The target is dephospho-CoA kinase from Chlamydia pneumoniae.

Target sequence: MLKLLKVSITGDLSSGKTEACQVFQELGAYVVSADEISHSFLIPHTRIGRRVIDLLGSDVVVDGAFDAQAIAAKVFYNSVLLQGLEAILHPEVCRIIEEQYHQSIQDGNYPLFVAEVPLLYEIHYAKWFDSVILVMANEDIRRERFMKKTGRSSEDFDQRCSRFLNVEEKLAQADVVVENNGTKKELHQKIEEYFYALKGAL

Starting minibinder sequence: MTKEEILEQLEIFGPNYAYSLEQTLVKLFGVSEENKQKIDEAGLKAEDGWDESFLILDALLEVVDEETKKIVEEIKKKVEELKAKQ

The two are predicted to dock like this:
């Protein structure tokens, strides 16, 4: 196949993006995650790592590794620092996603390329994909999921969510909206239907 | 990755593309591990992202063949153009 469809999965905190990606992977898609990619290359003694330390301070490094919680705390209330961090990381995340896409084509065995990109619209990367799936859930449901999974407070959830774009803006740009207010089985069925609809359109 | 795609990435990311540019080019040109280290060390000396791009491209020019130098010089010219526009 000369071209493989590129699908991104995005959504707000605790909407179920990762679960949706797992369903695609079980169905045979080539799945990558922007957060996993960032984690893999964000190392203190590298050129990118040094730029992050210069921006955020050395206290984001604990026991020789970047501490995700410390980084999040630094950028949470500071849009200038968040934008600076995104500018440092985004080119390499995109490079690796695109490299992984070309690898999936060379392998020749995948029905679909899927990338989990939580900040897809915030970093203006949606245009590279053929289709964007927005995974949505009610704020109260997302809050309950976040608090149960992490043990963190309701206020922590509010703080983490305040930096995301308005949901109405995301709805206007998404190609597919998947509501995930119910069970994992319901989410699985919705993703499976979309997957087979894409295969049928090929 | 093609030369045209690299030039587009430079246009989008500007000085923040320097590290990713290096990673793209060392893979594309099949640069030895020893020479990859020399290029990385050159980039560490940079004062900013534009300087980083020039330093890694100049280091590449020292280790690639004459045919590849032409491609690197075109990329360097694009970086010069983009810096001059800001």
């Amino acid at each position: 196949m000369l071209k493989l469809l590129k699908v991104s999965i995005t959504g707000d905190l605790s909407s179920g993006k990762t679960e949706a990606c797992q369903v695609f992977q079980e169905l045979g898609a080539y799945v990558v995650s922007a957060d996993e990619i960032s984690h893999s290359f964000l190392i203190p003694h590298t050129r990118i790592g040094r730029r992050v330390i210069d921006l955020l301070g050395s206290d984001v490094v604990v026991d020789g590794a970047f501490d995700a919680q410390a980084i999040a705390a630094k950028v949470f209330y500071n849009s200038v620092l968040l934008q600076g961090l995104e500018a440092i990381l985004h080119p390499e995340v995109c490079r690796i996603i695109e490299e992984q896409y070309h690898q999936s084509i060379q392998d020749g065995n995948y029905p679909l390329f899927v990338a989990e990109v939580p900040l897809l619209y915030e970093i203006h990367y949606a245009k590279w994909f053929d289709s964007v799936i927005l995974v949505m859930a009610n704020e109260d449901i997302r809050r309950e999921r976040f608090m149960k999974k992490t043990g963190r407070s309701s206020e922590d959830f509010d703080q983490r969510c305040s930096r995301f774009l308005n949901v109405e803006e995301k709805l206007a740009q998404a190609d597919v909206v998947v509501e995930n207010n119910g069970t994992k089985k319901e989410l699985h069925q919705k993703i499976e239907e979309y997957f087979y609809a894409l295969k049928g359109a090929l | 990755m093609t030369k045209e795609e690299i030039l587009e990435q430079l246009e989008i990311f500007g000085p923040n593309y320097a590290y990713s540019l290096e990673q793209t080019l060392v893979k594309l040109f099949g640069v030895s591990e020893e020479n990859k280290q020399k290029i990385d060390e050159a980039g560490l000396k940079a004062e900013d992202g534009w300087d980083e791009s020039f330093l890694i491209l100049d280091a590449l020019l020292e280790v690639v063949d004459e045919e590849t130098k032409k491609i690197v010089e075109e990329i360097k010219k694009k970086v010069e153009e983009l810096k001059a526009k800001q």

All structures and binding outcomes described here are computed predictions, not measurements.

## Design 1: Y17F/E22Q

Y17F/E22Q is predicted to weaken binding relative to the parent sequence, the best design so far. In binder helix 2, position 17 only grazes target Pro91 with either ring. Neutral Gln22 trades the salt bridge from Glu22 to target Arg47 for a hydrogen bond, and binder Asn16 loses its hydrogen bond to target Arg51. The lost charge pairing is a plausible cause, though the edits are not separated.

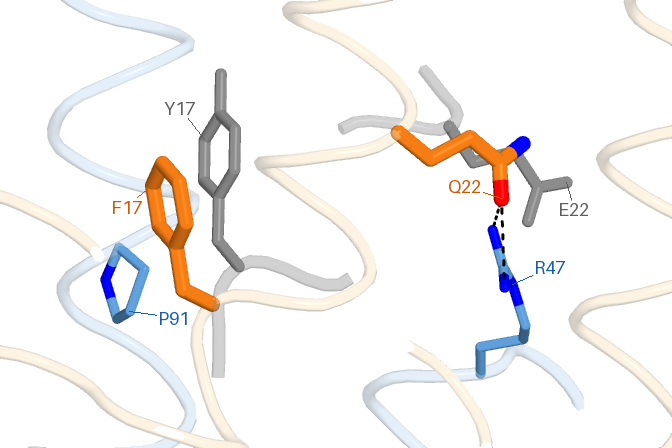
Y17F/E22Q near target Arg47 and Pro91, with old side chains in gray, new ones in orange and target residues in blue. Throughout, dashed lines are the polar contacts of just the one model drawn; a bond that most other predictions lack is treated as absent in the text.

## Design 2: N16W

The N16W variant is predicted to bind much more weakly. In the parent sequence, Asn16 of helix 2 hydrogen-bonds to target Arg51 and rests against target Ala87. Tryptophan cannot accept that bond in the same way and may be too large for the site, although the variant has no reliable modeled position to confirm this.

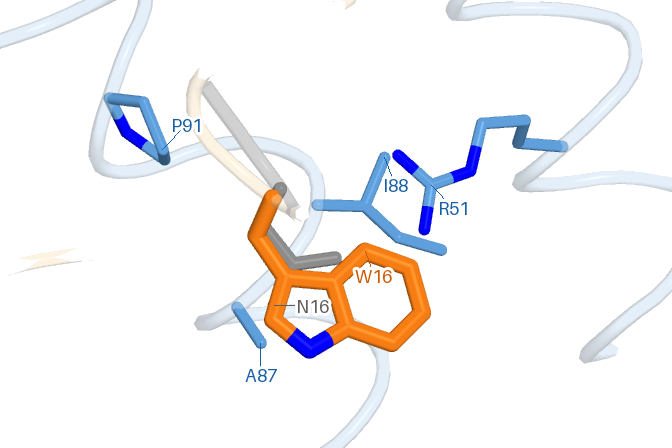
N16W overlaid on the parent pose, with target Arg51, Ala87, Ile88 and Pro91.

## Design 3: S20V

S20V is predicted to strengthen binding. Ser20, in helix 2, lies against target Pro91 and Arg95 and hydrogen-bonds to the side chain and backbone of target Glu92. Valine gives up those bonds and packs against all three residues, while binder Lys27 loses its salt bridge to target Glu99. Nonpolar contact may make up for the polar losses here. The edit is carried forward.

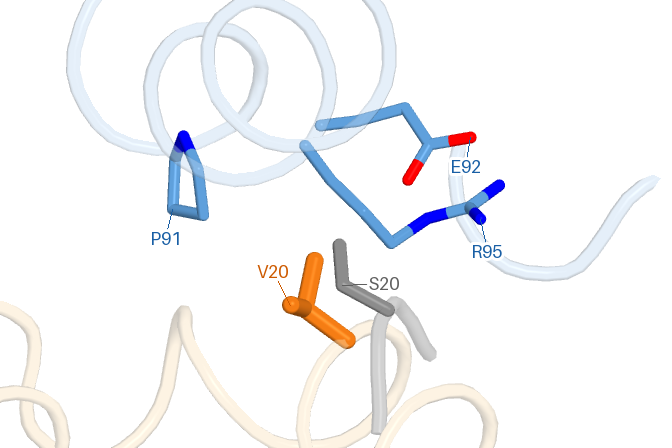
S20V beside target Pro91, Glu92 and Arg95.

## Design 4: E52T

E52T is expected to hurt binding severely. Glu52, in binder helix 4, both lies along target Arg47 and forms a salt bridge with it. Threonine is shorter and uncharged, so it probably supplies neither the reach nor the attraction, and the complex can no longer be modeled with confidence.

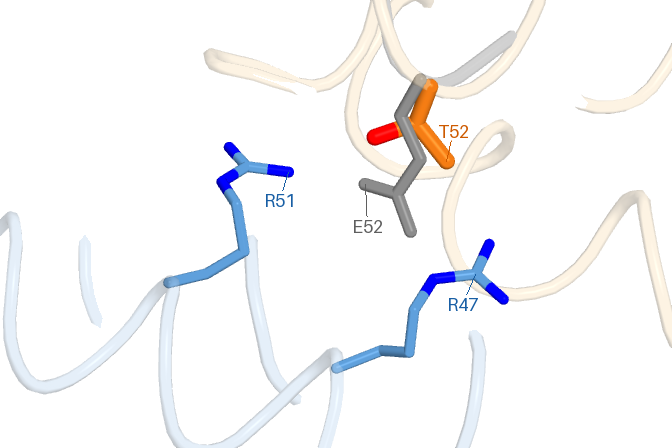
E52T overlaid on the parent pose, with target Arg47 and Arg51.

## Design 5: E22P

With E22P, predicted binding is greatly diminished. Proline removes the carboxylate that pairs with target Arg47, and it also lacks the backbone NH needed to maintain helix 2. Either effect could explain why no convincing bound arrangement emerges.

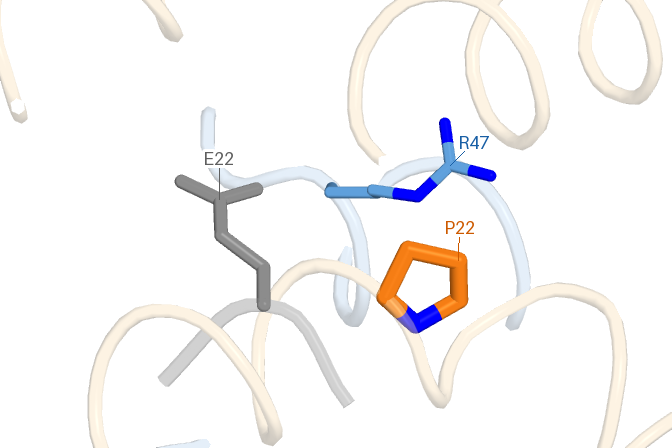
E22P near target Arg47.

## Design 6: D40R/K45Y

D40R/K45Y is predicted to bind far more weakly, and its placement on the target is uncertain. Both edits lie in binder helix 3, where Asp40 forms a salt bridge with target Arg47 and Lys45 has no lasting target contact. Putting a positive charge opposite Arg47 is the likelier problem, but a contribution from K45Y cannot be excluded.

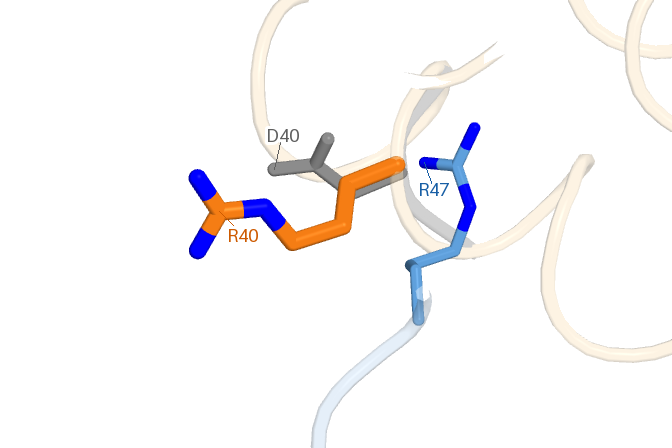
D40R overlaid on the parent pose, with target Arg47.

## Design 7: L44D

L44D is predicted to boost binding. Leu44, in helix 3, offers only nonpolar contact to target Arg47, whereas aspartate forms salt bridges with both Arg47 and target Arg50. Adding a polar partner for these arginines, and engaging Arg50 in particular, probably accounts for the gain. Asp44 joins Val20 in the parent sequence.

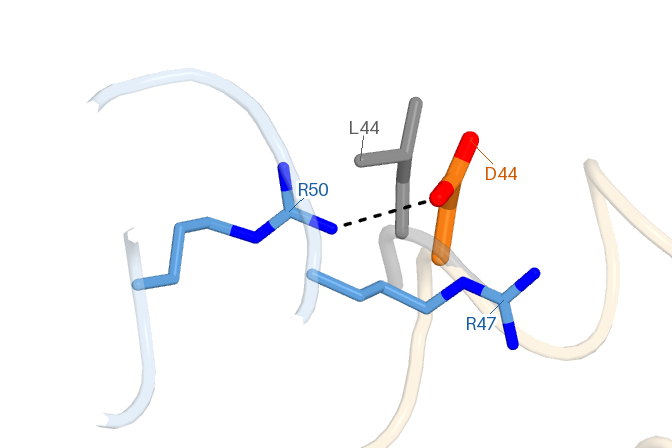
L44D with target Arg47 and Arg50.

## Design 8: D40F

D40F is predicted to weaken binding. The new phenylalanine in helix 3 lies against target Arg47 and hydrogen-bonds to it through its own backbone, but the Asp40 salt bridge is gone. A salt bridge between binder Glu8 and target Lys127 also disappears. Ring contact appears to be an inadequate substitute for negative charge at position 40.

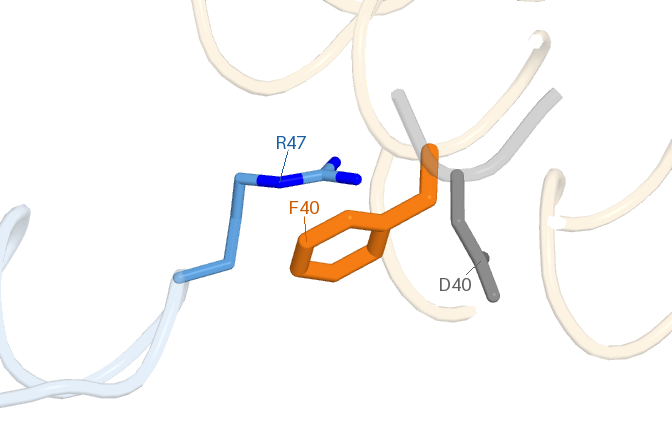
D40F beside target Arg47.

## Design 9: V20R/I56W

The pair V20R/I56W is expected to hurt binding badly. Val20 sits against target Pro91, Glu92 and Arg95, while Ile56 in binder helix 4 only brushes target Arg47. Arg20 could crowd its site or repel Arg95, and Trp56 could disturb the binder's own packing. With both edits present and no dependable model of the complex, the cause remains open.

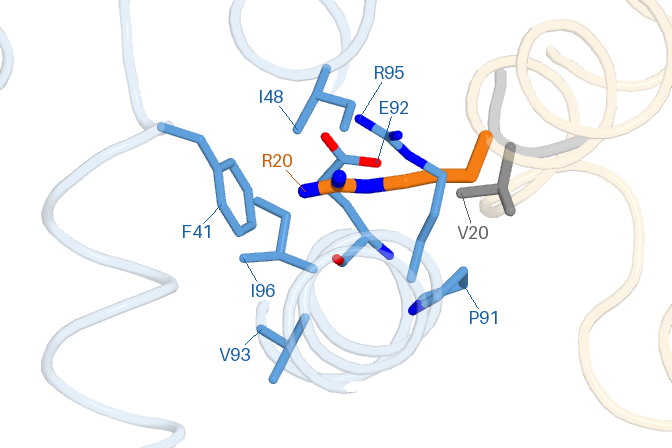
V20R overlaid on the parent pose, among target residues including Pro91, Glu92 and Arg95.

## Design 10: Q9R

The Q9R variant is predicted to bind more tightly. Gln9, in helix 1, makes no persistent contact with the target, but the longer, positively charged arginine forms a salt bridge with target Glu98. The gain likely comes from recruiting this acidic residue, away from the contacts around target Arg47. Arg9 is retained.

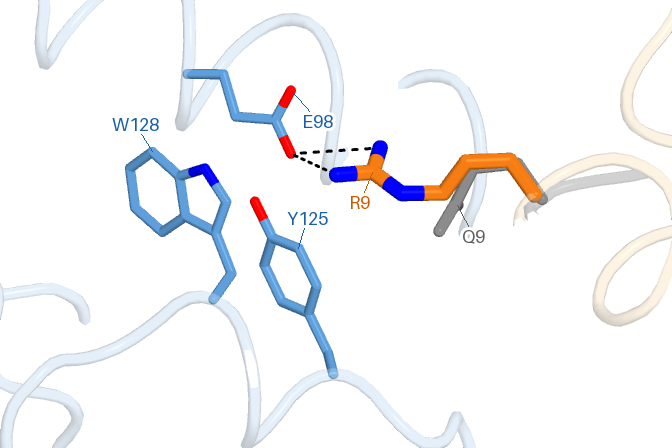
Q9R with target Glu98, Tyr125 and Trp128.

## Design 11: E52N

E52N is predicted to diminish binding sharply. In the current parent sequence, Glu52 lies along target Arg47 and forms salt bridges with both it and target Arg51. Asparagine can hydrogen-bond, yet like threonine it yields no trustworthy complex. Polarity alone seems insufficient without glutamate's length and charge.

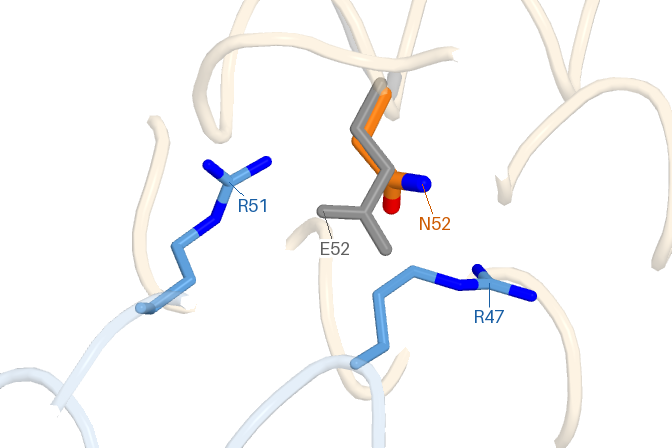
E52N overlaid on the parent pose, with target Arg47 and Arg51.

## Design 12: Y19M

Y19M is predicted to weaken binding greatly. Tyr19, in helix 2, contacts target Arg47, Ile48 and Glu92, spanning two target helices. Methionine is hydrophobic but narrow and flexible, and the variant has no well-defined bound position. The broad, rigid ring is probably what allows tyrosine to fill this space.

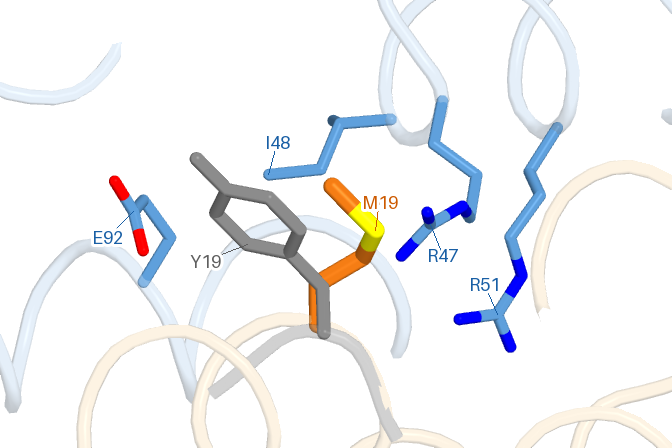
Y19M with target Arg47, Ile48, Arg51 and Glu92.

## Design 13: E47P/G49E

E47P/G49E is predicted to bind more weakly. Binder position 47, in a loop, makes only glancing contact with target Arg51 before and after the edit. In helix 4, replacing Gly49 with glutamate turns a marginal contact with Arg51 into packing and a salt bridge. These contacts do not explain the decline; either edit might strain the backbone leading into helix 4.

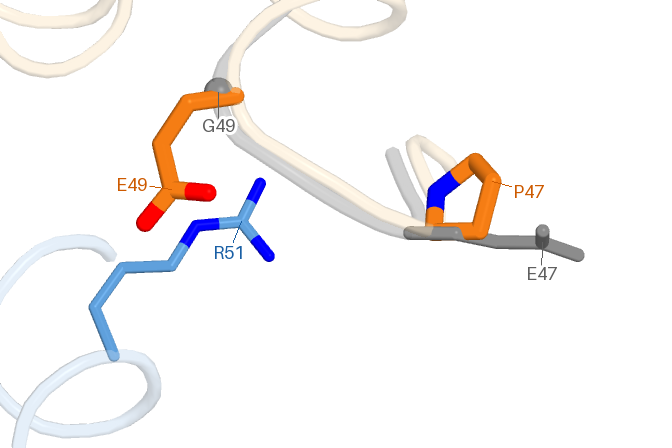
E47P/G49E near target Arg51.

## Design 14: E22M

A large loss of binding is predicted for E22M. Methionine has a reach similar to glutamate's and suits a helix, but it cannot form the salt bridge to target Arg47, and the binder is no longer placed reliably. Taken with the glutamine and proline variants, this suggests that position 22 depends on its carboxylate, beyond simply keeping helix 2 intact.

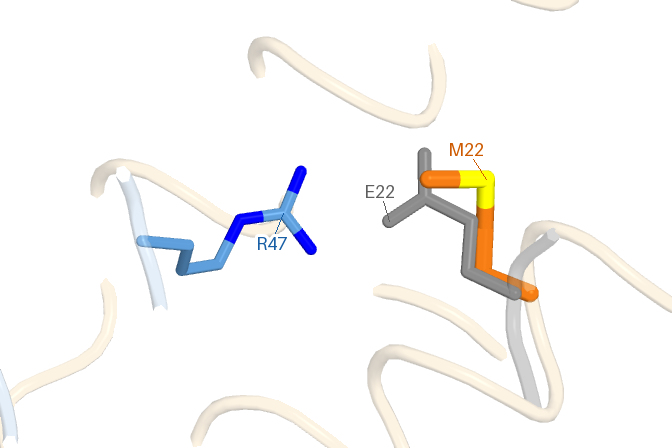
E22M overlaid on the parent pose, with target Arg47.

## Design 15: V20S

Reverting with V20S leaves predicted binding essentially unchanged. Serine regains its hydrogen bonds to target Glu92, and the links from binder Asn16 to target Arg51 and binder Lys27 to target Glu99 return. Meanwhile, Arg51 loses its salt bridge with binder Glu52 and its hydrogen bond to the backbone of binder Asp48. These exchanges may cancel, so valine's earlier advantage appears to depend on the surrounding sequence. Val20 stays.

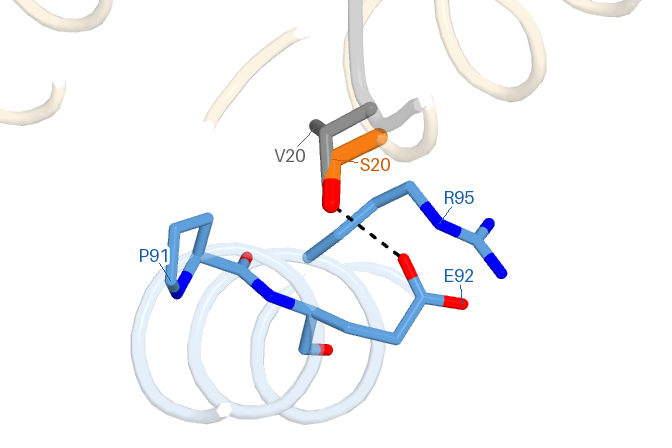
V20S beside target Pro91, Glu92 and Arg95.

## Design 16: E52F

The E52F variant is predicted to bind much more weakly. An aromatic ring could in principle stack on an arginine, but it cannot replace the salt bridges from Glu52 to target Arg47 and Arg51, and no credible complex results. Small, polar and aromatic replacements all fare poorly here, pointing to their shared lack of negative charge.

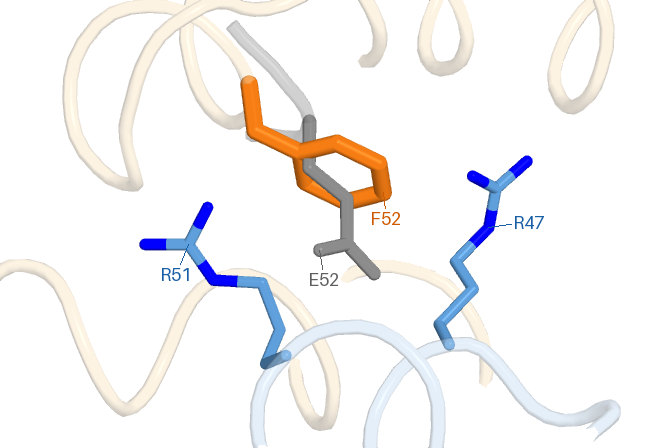
E52F with target Arg47 and Arg51.

## Design 17: F13W/D44Y

F13W/D44Y is predicted to strengthen binding. In helix 1, Trp13 keeps phenylalanine's contact with target Pro91 and extends to target Cys94. In helix 3, Tyr44 exchanges aspartate's salt bridges for packing against target Thr46, Arg47 and Arg50. It also hydrogen-bonds to the Arg47 backbone and, through its own backbone, to Arg50. Target Arg51 gains a hydrogen bond with binder Asn16 and loses one with the backbone of binder Asp48.

Broader contact at both sites may explain the gain, though neither edit can be credited alone. Both are carried forward.

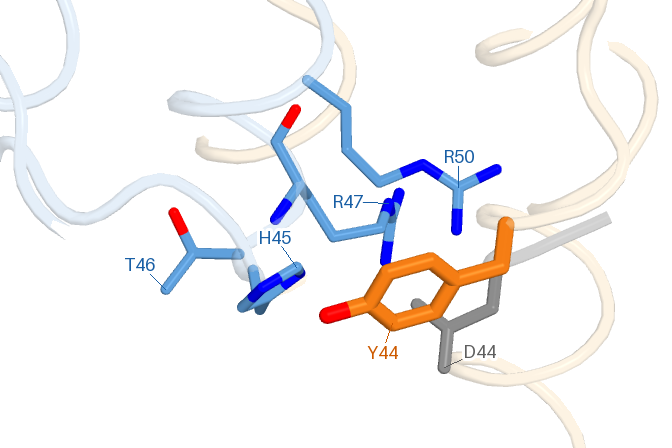
D44Y with target His45, Thr46, Arg47 and Arg50.

## Design 18: E8F

E8F is predicted to have little effect on binding. Glu8, in helix 1, forms a salt bridge with target Lys127, while phenylalanine merely skims target His124. That bridge therefore seems to contribute little, perhaps because it is exposed to solvent. The parent sequence keeps Glu8.

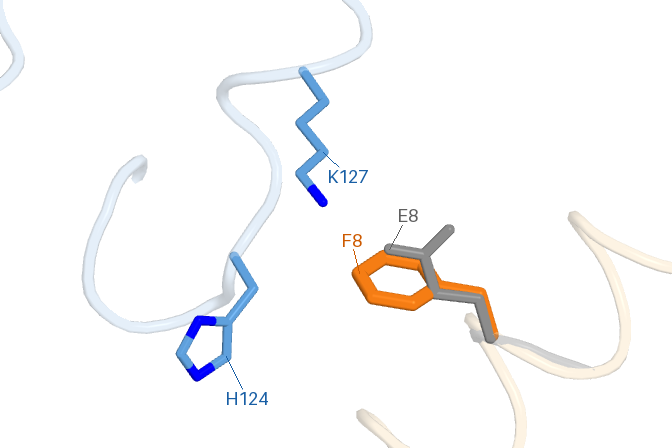
E8F near target His124 and Lys127.

## Final design and target preferences

The best design overall is design 17, which differs from the start by Q9R/F13W/S20V/L44Y. It is predicted to bind far more tightly than the starting minibinder, and its interface is modeled with confidence.

Final sequence: MTKEEILERLEIWGPNYAYVLEQTLVKLFGVSEENKQKIDEAGYKAEDGWDESFLILDALLEVVDEETKKIVEEIKKKVEELKAKQ

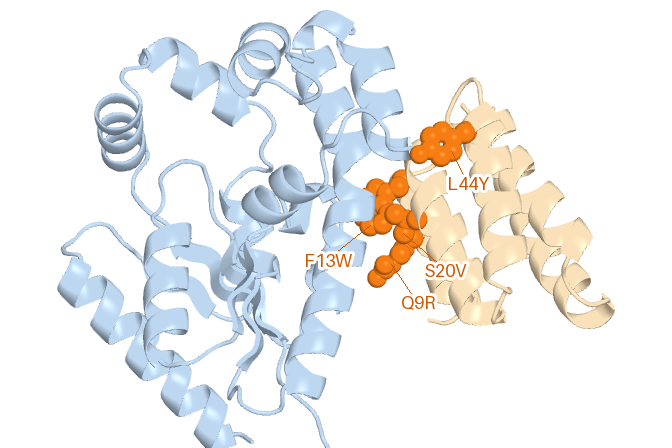
The final complex, with the target in pale blue, the binder in pale orange and side chains that differ from the start as orange spheres.

The predictions favor a binder that surrounds target Arg47 with acidic side chains from separate helices: Glu22, Asp40 and Glu52, the last also reaching target Arg51. Next to these, they favor the aromatic ring of Tyr19 against target Arg47, Ile48 and Glu92, and the small polar Asn16 by target Arg51 and Ala87. Binder position 44 is more permissive, and its favored residues engage target Arg50 as well as Arg47, whether through aspartate's charge or tyrosine's packing and hydrogen bonds.

Along the target helix bearing Pro91, the predictions favor a compact valine or serine at binder position 20, an aromatic residue at 13, and arginine at 9 to pair with target Glu98. The support for Trp13 and Tyr44 applies to the two together.

The edits to avoid, on these predictions, are those that remove negative charge at binder positions 22, 40 or 52, add bulk at 16, or replace the ring at 19 with a flexible chain. Salt bridges are not equally valuable: the one from binder Glu8 to target Lys127 appears dispensable, and a new one from binder Glu49 to target Arg51 brings no predicted net benefit when it comes with Pro47 in the binder's loop.